# Mutating a nanobody against a bacterial ABM domain-containing protein

The target is a bacterial ABM domain-containing protein: MTITKRVTFIAKEGDEAKMKELLTAMVIPSKAEDGCILYDIYQYENNPRKFMAVETWRDEVALDGHKASAHYAVYKSSYEPFCDSKYSDELEILG

The starting nanobody, numbered sequentially along the chain, is: QVQLQESGGGLVQAGGSLRLSCAASGHTSGIIFVGWFRQAPGKEREFVGAITWRIDVTSYADSVKDRFTISRDNAKNTVYLEMNNLKPEDTAVYYCAALVRYVTRGGRIYAIEYWGQGTQVTVSS

Predicted starting complex, target first:
């Protein structure tokens, strides 16, 4: 069955632009992956430090492929110095 | 299209140094990042480090932090991996990979991941 996740990032104060660039770089290559149904990243209008990714994958195999990708490895290794906190939720699609 | 060619691999004694190069040619204007990966016999390919193009942020796997340095030469479209204080466990085939953005005539944006053929690094004890 599909897998839907929400990931929230809070950038360190002053690192908003670096976090934005790193997260933006994930969008196009993630959308191009086989089994990617949805991959969108948002920055909050009233809090430039806060970002949210919403992603839906066709199945666990597709998500595993995402986590094995070069763009995922680069993002995963690069973002922490610019991030105060990150947390995620698994979601069920209601429509 | 983008072509990636690694070079600089070889045999080195433990504690020694090597510098690998990843030369990119073709549609290099769209590069988003260049990363280094390695694969030892019987193991899965693992991330070594990367450099992002627009903000010039370098990152490294914990196992190589403080020993390896990534830099680039913009004029040559070449990324370097400087490996110091090499250990036998660094023995692997080293690959570079690039993520490249394209825009079609209709304005659609897509990205393609390219990989080099690899260069062998062997660290003798």
């Amino acid at each position: 069955m599909t897998i839907t996740k929400r990931v929230t990032f809070i950038a360190k104060e002053g690192d908003e632009a670096k976090m934005k660039e790193l997260l933006t770089a994930m969008v196009i290559p993630s959308k191009a992956e086989d089994g990617c149904i949805l991959y969108d990243i948002y920055q909050y209008e009233n809090n430039p430090r806060k970002f949210m990714a919403v992603e839906t994958w066709r199945d666990e195999v597709a998500l595993d492929g995402h986590k094995a990708s070069a763009h995922y490895a680069v993002y995963k290794s690069s973002y922490e110095p610019f991030c105060d906190s990150k947390y995620s939720d698994e979601l069920e699609i209601l429509g | 299209q983008v072509q990636l060619q690694e070079s600089g691999g070889g045999l080195v004694q433990a504690g020694g140094s090597l510098r690998l190069s990843c030369a990119a040619s073709g549609h290099t204007s769209g590069i988003i990042f260049v990363g280094w990966f390695r694969q030892a016999p019987g193991k899965e390919r693992e991330f070594v480090g990367a450099i992002t193009w627009r903000i010039d942020v370098t990152s490294y796997a914990d196992s190589v932090k403080d020993r390896f340095t990534i830099s680039r030469d913009n004029a040559k479209n070449t990324v370097y991996l400087e490996m110091n204080n090499l250990k036998p466990e660094d023995t692997a085939v080293y690959y570079c990979a690039a993520l490249v953005r394209y825009v079609t005539r209709g304005g659609r944006i897509y990205a393609i991941e390219y990989w080099g053929q690899g260069t062998q690094v062997t660290v003798s004890s």

Every structure and binding effect described here is a computer prediction, not a measurement.

## Round 1: E113M

Problem: What does E113M, in the nanobody's CDR3 loop, do to the starting design?

Solution: It is predicted to impair binding. Glutamate hydrogen-bonds to the backbone of target A70, while methionine cannot and only grazes A70 and H71. The lost bond may be the cause, although contacts also come and go elsewhere. The starting design remains the template, the best design so far.

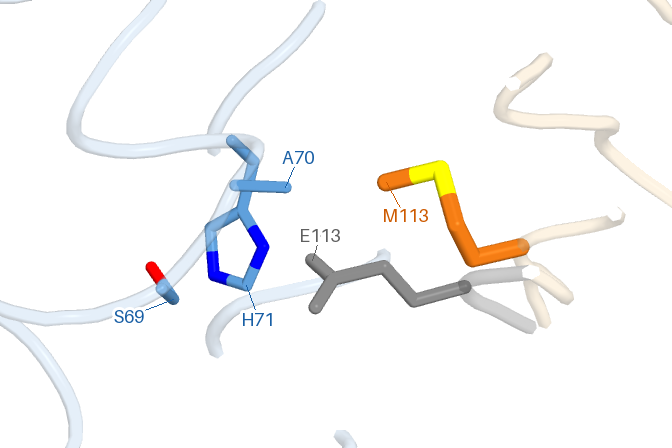
E113M beside target S69, A70 and H71, with the old side chain gray, the new one orange and target residues blue. Throughout, dashed lines are the polar contacts of just the one model drawn; the discussion ignores those that don't recur across predictions.

## Round 2: I109P

Problem: How does I109P, a proline in CDR3, fare?

Solution: Predicted binding improves, and P109 enters the template. Both residues rest against target I28, so the contacts do not explain the gain. Proline restricts the backbone and may steady the loop.

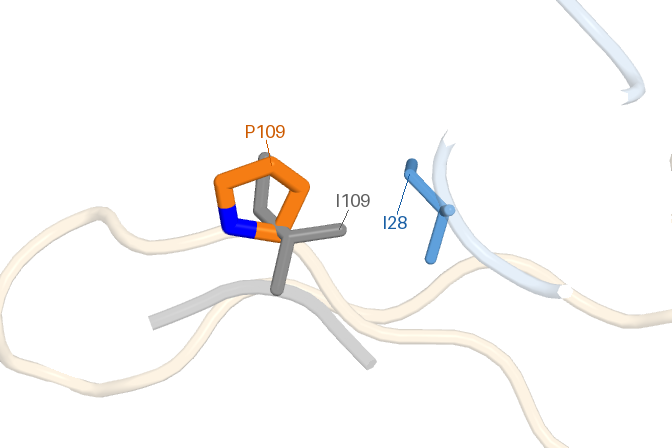
I109P next to target I28.

## Round 3: A111M+E113M

Problem: What happens when A111M+E113M puts two methionines in CDR3?

Solution: The pair is predicted to improve binding and is kept. In the template, A111 meets target I28, whereas M111 reaches both I28 and P29. E113 by now only brushes target A70 and H71, and M113 packs against both. Target A70 also gains contact with binder W115 and loses it with binder F33.

E113M may cost less than in round 1 because there is no longer a hydrogen bond to lose, but neither mutation can be credited alone.

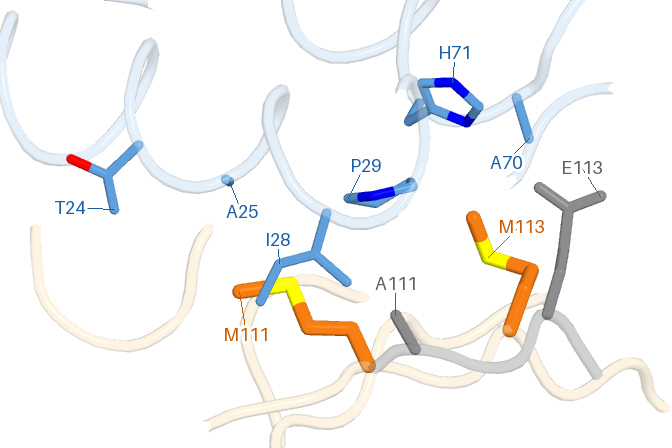
A111M+E113M with target I28, P29, A70 and H71.

## Round 4: F33V+P109S

Problem: What comes of F33V+P109S, in CDR1 and CDR3?

Solution: Predicted binding is severely impaired, and the template stays. F33 lies against target H71 and V74, and P109 against I28, but the variant cannot be placed reliably. Less aromatic surface, a looser loop or both could be responsible.

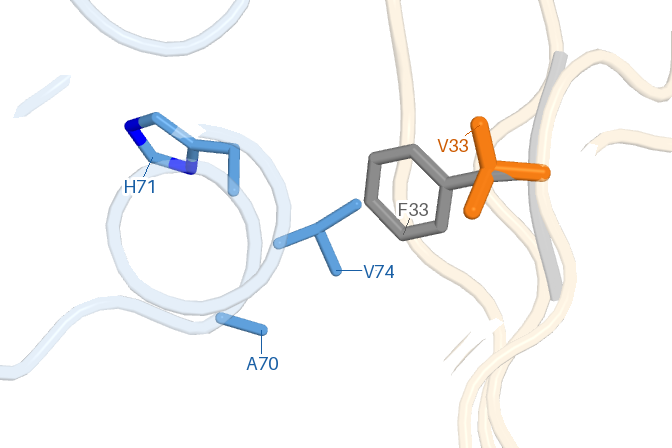
F33V laid onto the earlier design's pose, near target A70, H71 and V74.

## Round 5: R54A+I55N

Problem: How does the design respond to R54A+I55N in CDR2?

Solution: This pair is predicted to impair binding greatly and is dropped. R54 forms a salt bridge with target E21, and I55 sits against K18, E21 and L22. The variant has no dependable binding geometry, plausibly because it gives up a positive charge and a hydrophobic side chain together.

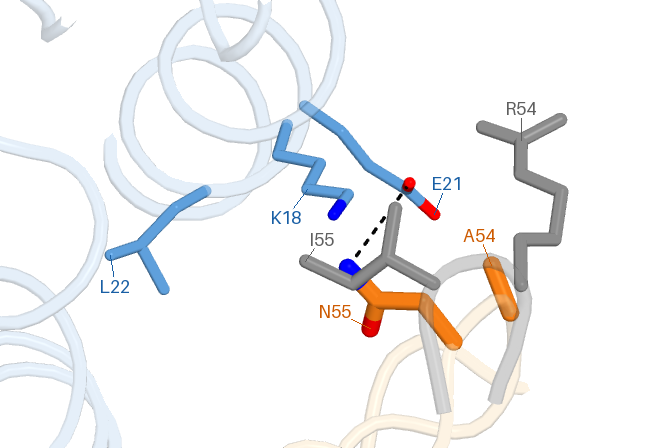
R54A+I55N with target K18, E21 and L22.

## Round 6: S59H

Problem: What is the effect of S59H, also in CDR2?

Solution: Modelled binding suffers badly, so S59 stays. Its small hydroxyl side chain hydrogen-bonds to target S77 and S78 and fits against both. A histidine ring is probably too bulky there, though the variant's placement is too uncertain to confirm it.

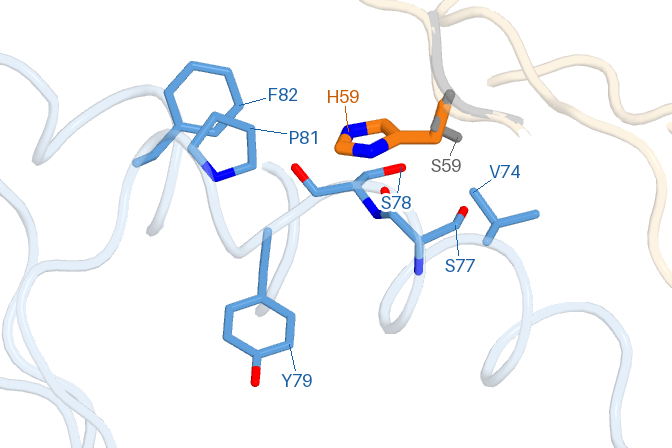
S59H overlaid on the earlier design's pose, near target V74, S77, S78 and F82.

## Round 7: I32L+M111E

Problem: Where does I32L+M111E, in CDR1 and CDR3, take the design?

Solution: It is predicted to impair binding sharply and is discarded. I32 only skims target A25, while M111 covers the nonpolar I28 and P29. A charge beside that patch could be costly, but no trustworthy complex emerges and the two mutations' effects cannot be separated.

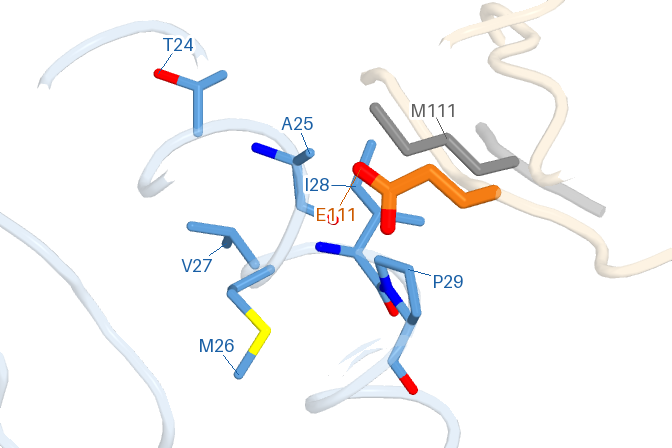
M111E laid onto the earlier design's pose, near target A25, I28 and P29.

## Round 8: T52W

Problem: What follows when T52W puts a tryptophan in CDR2?

Solution: Binding is predicted to improve, and W52 joins the template. Threonine hardly reaches target L22 and V74. Tryptophan spreads across E21, L22, A25, V74 and S78, and hydrogen-bonds to S78. Its broad ring appears to fill unused space between two helical stretches of the target while supplying a hydrogen-bond donor.

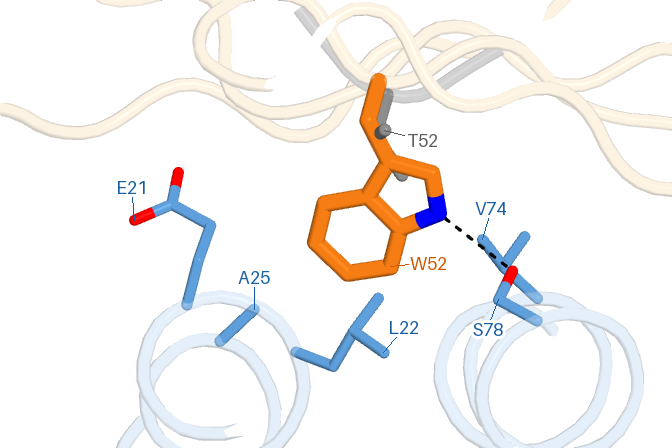
T52W among target E21, L22, A25, V74 and S78.

## Round 9: I32L+L99M

Problem: How do the hydrophobic swaps I32L+L99M, in CDR1 and CDR3, play out?

Solution: Together they impair predicted binding and are not kept. Either residue at 32 only grazes target E21 and A25. L99 touches target A25 and P29, but M99 keeps only P29, and binder M113 loses its packing against target H71. The thinner packing may explain the decline.

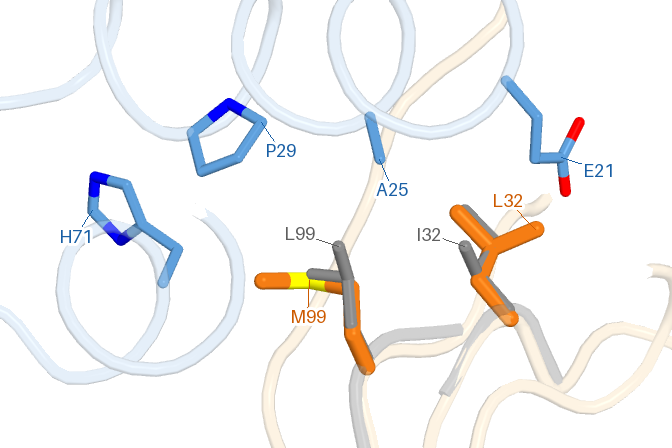
I32L+L99M with target E21, A25, P29 and H71.

## Round 10: V57I

Problem: What does the extra carbon of V57I do in CDR2?

Solution: Predicted binding is about the same, so the template keeps V57. Both side chains lean on target F82, and valine seems large enough for the job.

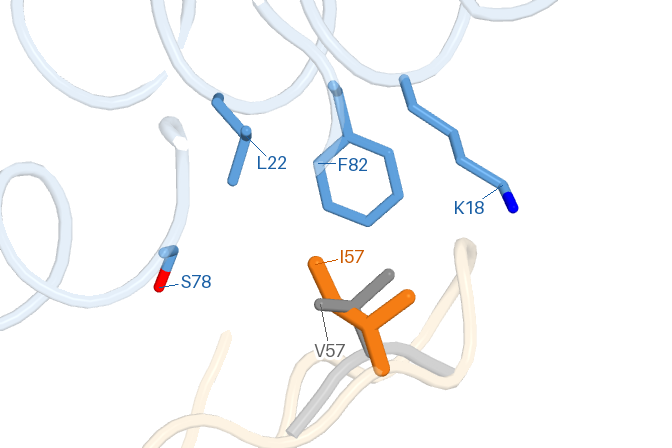
V57I near target K18, L22, S78 and F82.

## Round 11: I32R

Problem: What if I32R brings a positive charge into CDR1?

Solution: Computed binding hardly moves, and I32 stays. Isoleucine skims target E21 and A25, while arginine skims only E21 and forms no salt bridge. A nearby opposite charge does not guarantee a useful pairing.

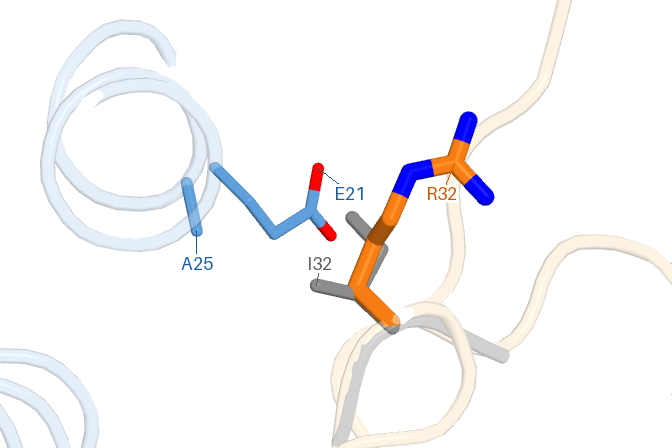
I32R beside target E21 and A25.

## Round 12: Y110V

Problem: How does Y110V, which removes an aromatic ring from CDR3, turn out?

Solution: It leaves predicted binding essentially unchanged and is not adopted. Tyrosine and valine both make only glancing contact with target I28, suggesting that the ring adds little to the interface.

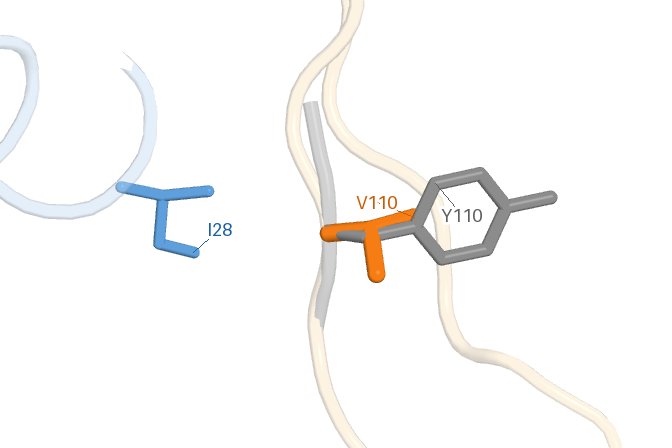
Y110V next to target I28.

## Round 13: F33H

Problem: What results from exchanging rings in CDR1 with F33H?

Solution: Binding is expected to stay about level, and F33 remains. Phenylalanine contacts target H71 and V74, while histidine retains only V74. A flat ring of similar size may be enough, even a more polar one.

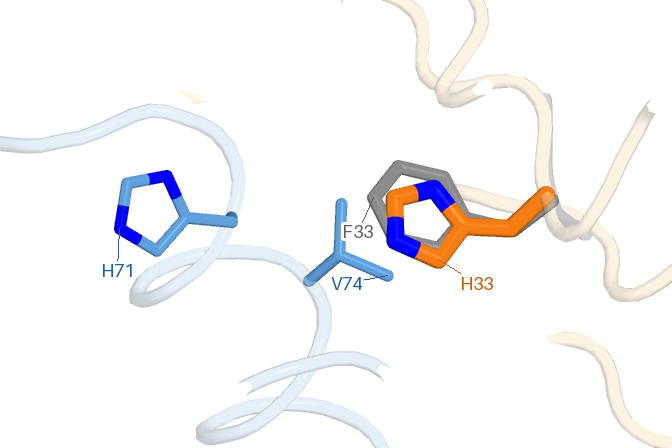
F33H with target H71 and V74.

## Round 14: P109L

Problem: What does P109L do in CDR3?

Solution: Little change in binding is predicted, so P109 is retained. Proline sits against target I28, which leucine scarcely reaches. Since leucine does about as well, neither that contact nor proline's rigidity readily explains the gain in round 2.

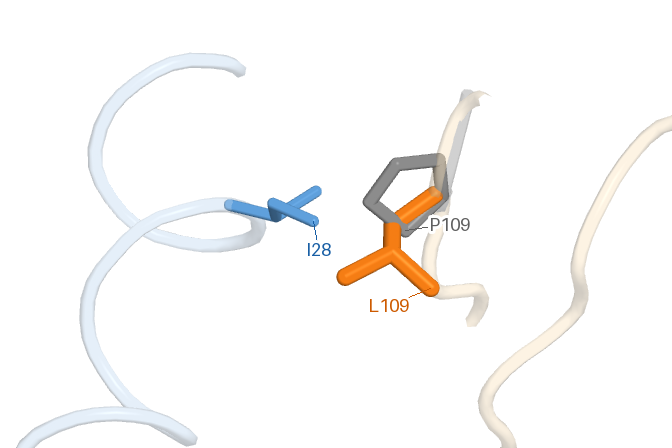
P109L beside target I28.

## Round 15: I55L

Problem: How does moving a side-chain branch with I55L affect CDR2's performance?

Solution: Modelled binding holds roughly steady, and the template keeps I55. Leucine meets the same target residues, K18, E21 and L22. Binder W52 loses packing against target E21, and binder S59 against target S78, at no evident cost.

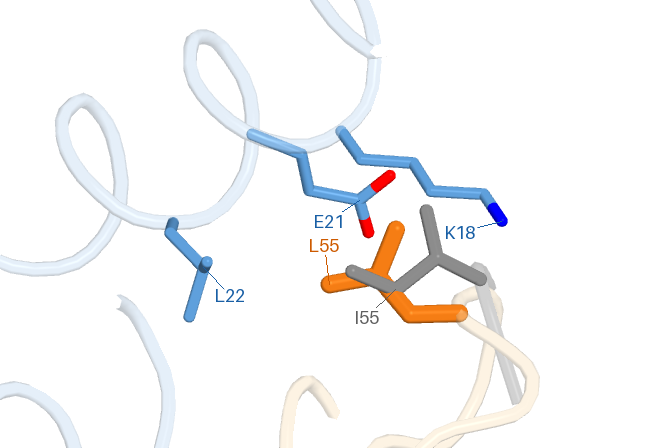
I55L with target K18, E21 and L22.

## Round 16: F33R+Y110K

Problem: What happens with F33R+Y110K, which adds positive charges to CDR1 and CDR3?

Solution: The pair is predicted to impair binding heavily and is set aside. The variant finds no reliable position on the target. F33R is the likelier cause, since F33 lies against target H71 and V74, whereas Y110 only brushes I28 and tolerates valine. Neither mutation is tested alone, however.

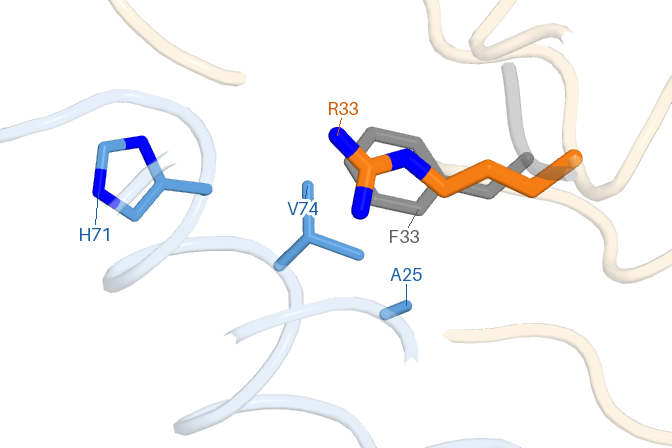
F33R near target A25, H71 and V74.

## Round 17: F33I+A50W

Problem: How does F33I+A50W, in CDR1 and CDR2, compare with the template?

Solution: Predicted binding is far poorer, and the template stands. F33 and A50 both touch target V74, but the variant's contacts cannot be read with confidence. Tryptophan may overfill the space that alanine occupies, and losing the ring at 33 may also hurt.

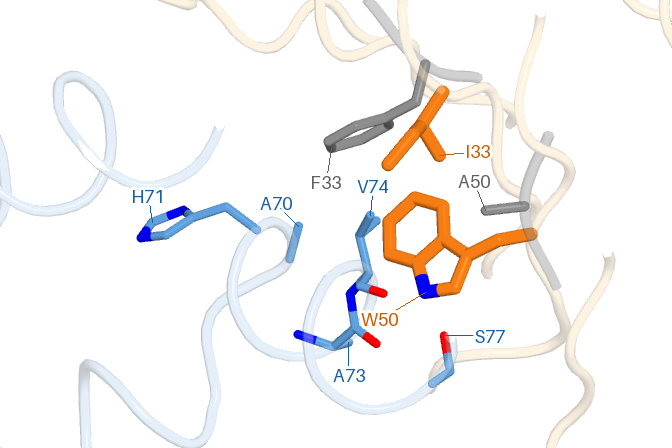
F33I+A50W with target A70, H71, A73, V74 and S77.

## Round 18: M111D

Problem: What does a negative charge in CDR3, from M111D, bring?

Solution: It makes little difference to predicted binding, and M111 stays. Methionine now contacts target A25, I28 and P29, and aspartate keeps the last two. Negative charge at 111 is therefore not enough to explain round 7, where glutamate's greater length or the accompanying I32L may matter.

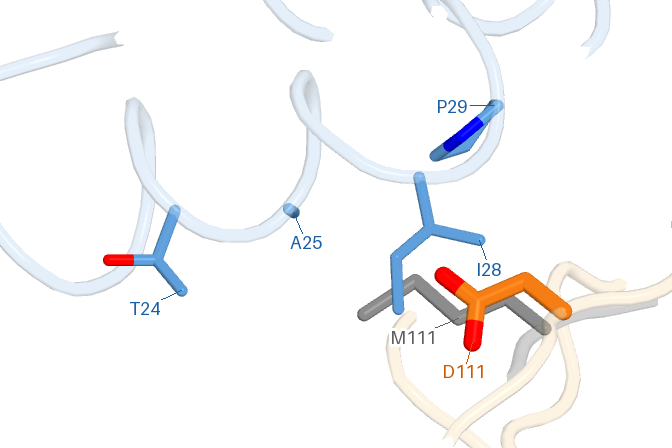
M111D beside target T24, A25, I28 and P29.

## The final design

The best design carries T52W+I109P+A111M+E113M, from rounds 2, 3 and 8. It is predicted to bind far better than the starting nanobody, with a confidently modelled interface.

Its sequence is: QVQLQESGGGLVQAGGSLRLSCAASGHTSGIIFVGWFRQAPGKEREFVGAIWWRIDVTSYADSVKDRFTISRDNAKNTVYLEMNNLKPEDTAVYYCAALVRYVTRGGRPYMIMYWGQGTQVTVSS

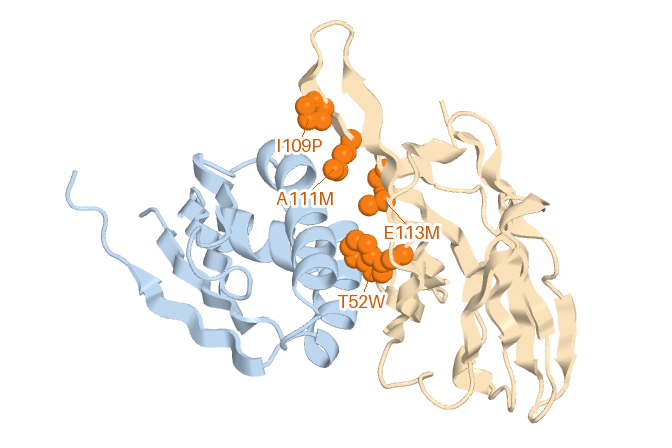
The whole final complex, with the target pale blue, the binder pale orange and the side chains that differ from the start as orange spheres.

## What this target wants from a binder

The predictions favor broad, mostly nonpolar packing across the target's helices, with hydrogen bonds to target S77 and S78. In CDR2, that means tryptophan at 52 to span the helices and a small serine at 59. Aliphatic residues suit 55, against target K18, E21 and L22, and 57, against target F82. Binder R54 rests on target E21, though without its earlier salt bridge.

Around target V74, the predictions favor a ring at binder position 33, phenylalanine or histidine, and probably a small residue at 50. The binder's framework aromatics F37, F47 and W115, never mutated here, together cover target A70, A73, V74 and S77.

In CDR3, L99, P109 and M111 cover the target's A25, I28 and P29 patch, although 109 also accepts leucine and 111 aspartate. M113 meets target A70 and H71, but is favored only in the design that also carries P109 and M111.

The predictions argue against histidine at 59 and, on the evidence of paired mutations, against removing the ring at 33, enlarging 50, or stripping the charge and hydrophobic bulk from 54 and 55. Both pairs containing I32L are also disfavored. Single mutations at the fringe positions 32 and 110 change little, while the clearest structural gain comes from enlarging a side chain that has room to reach the target.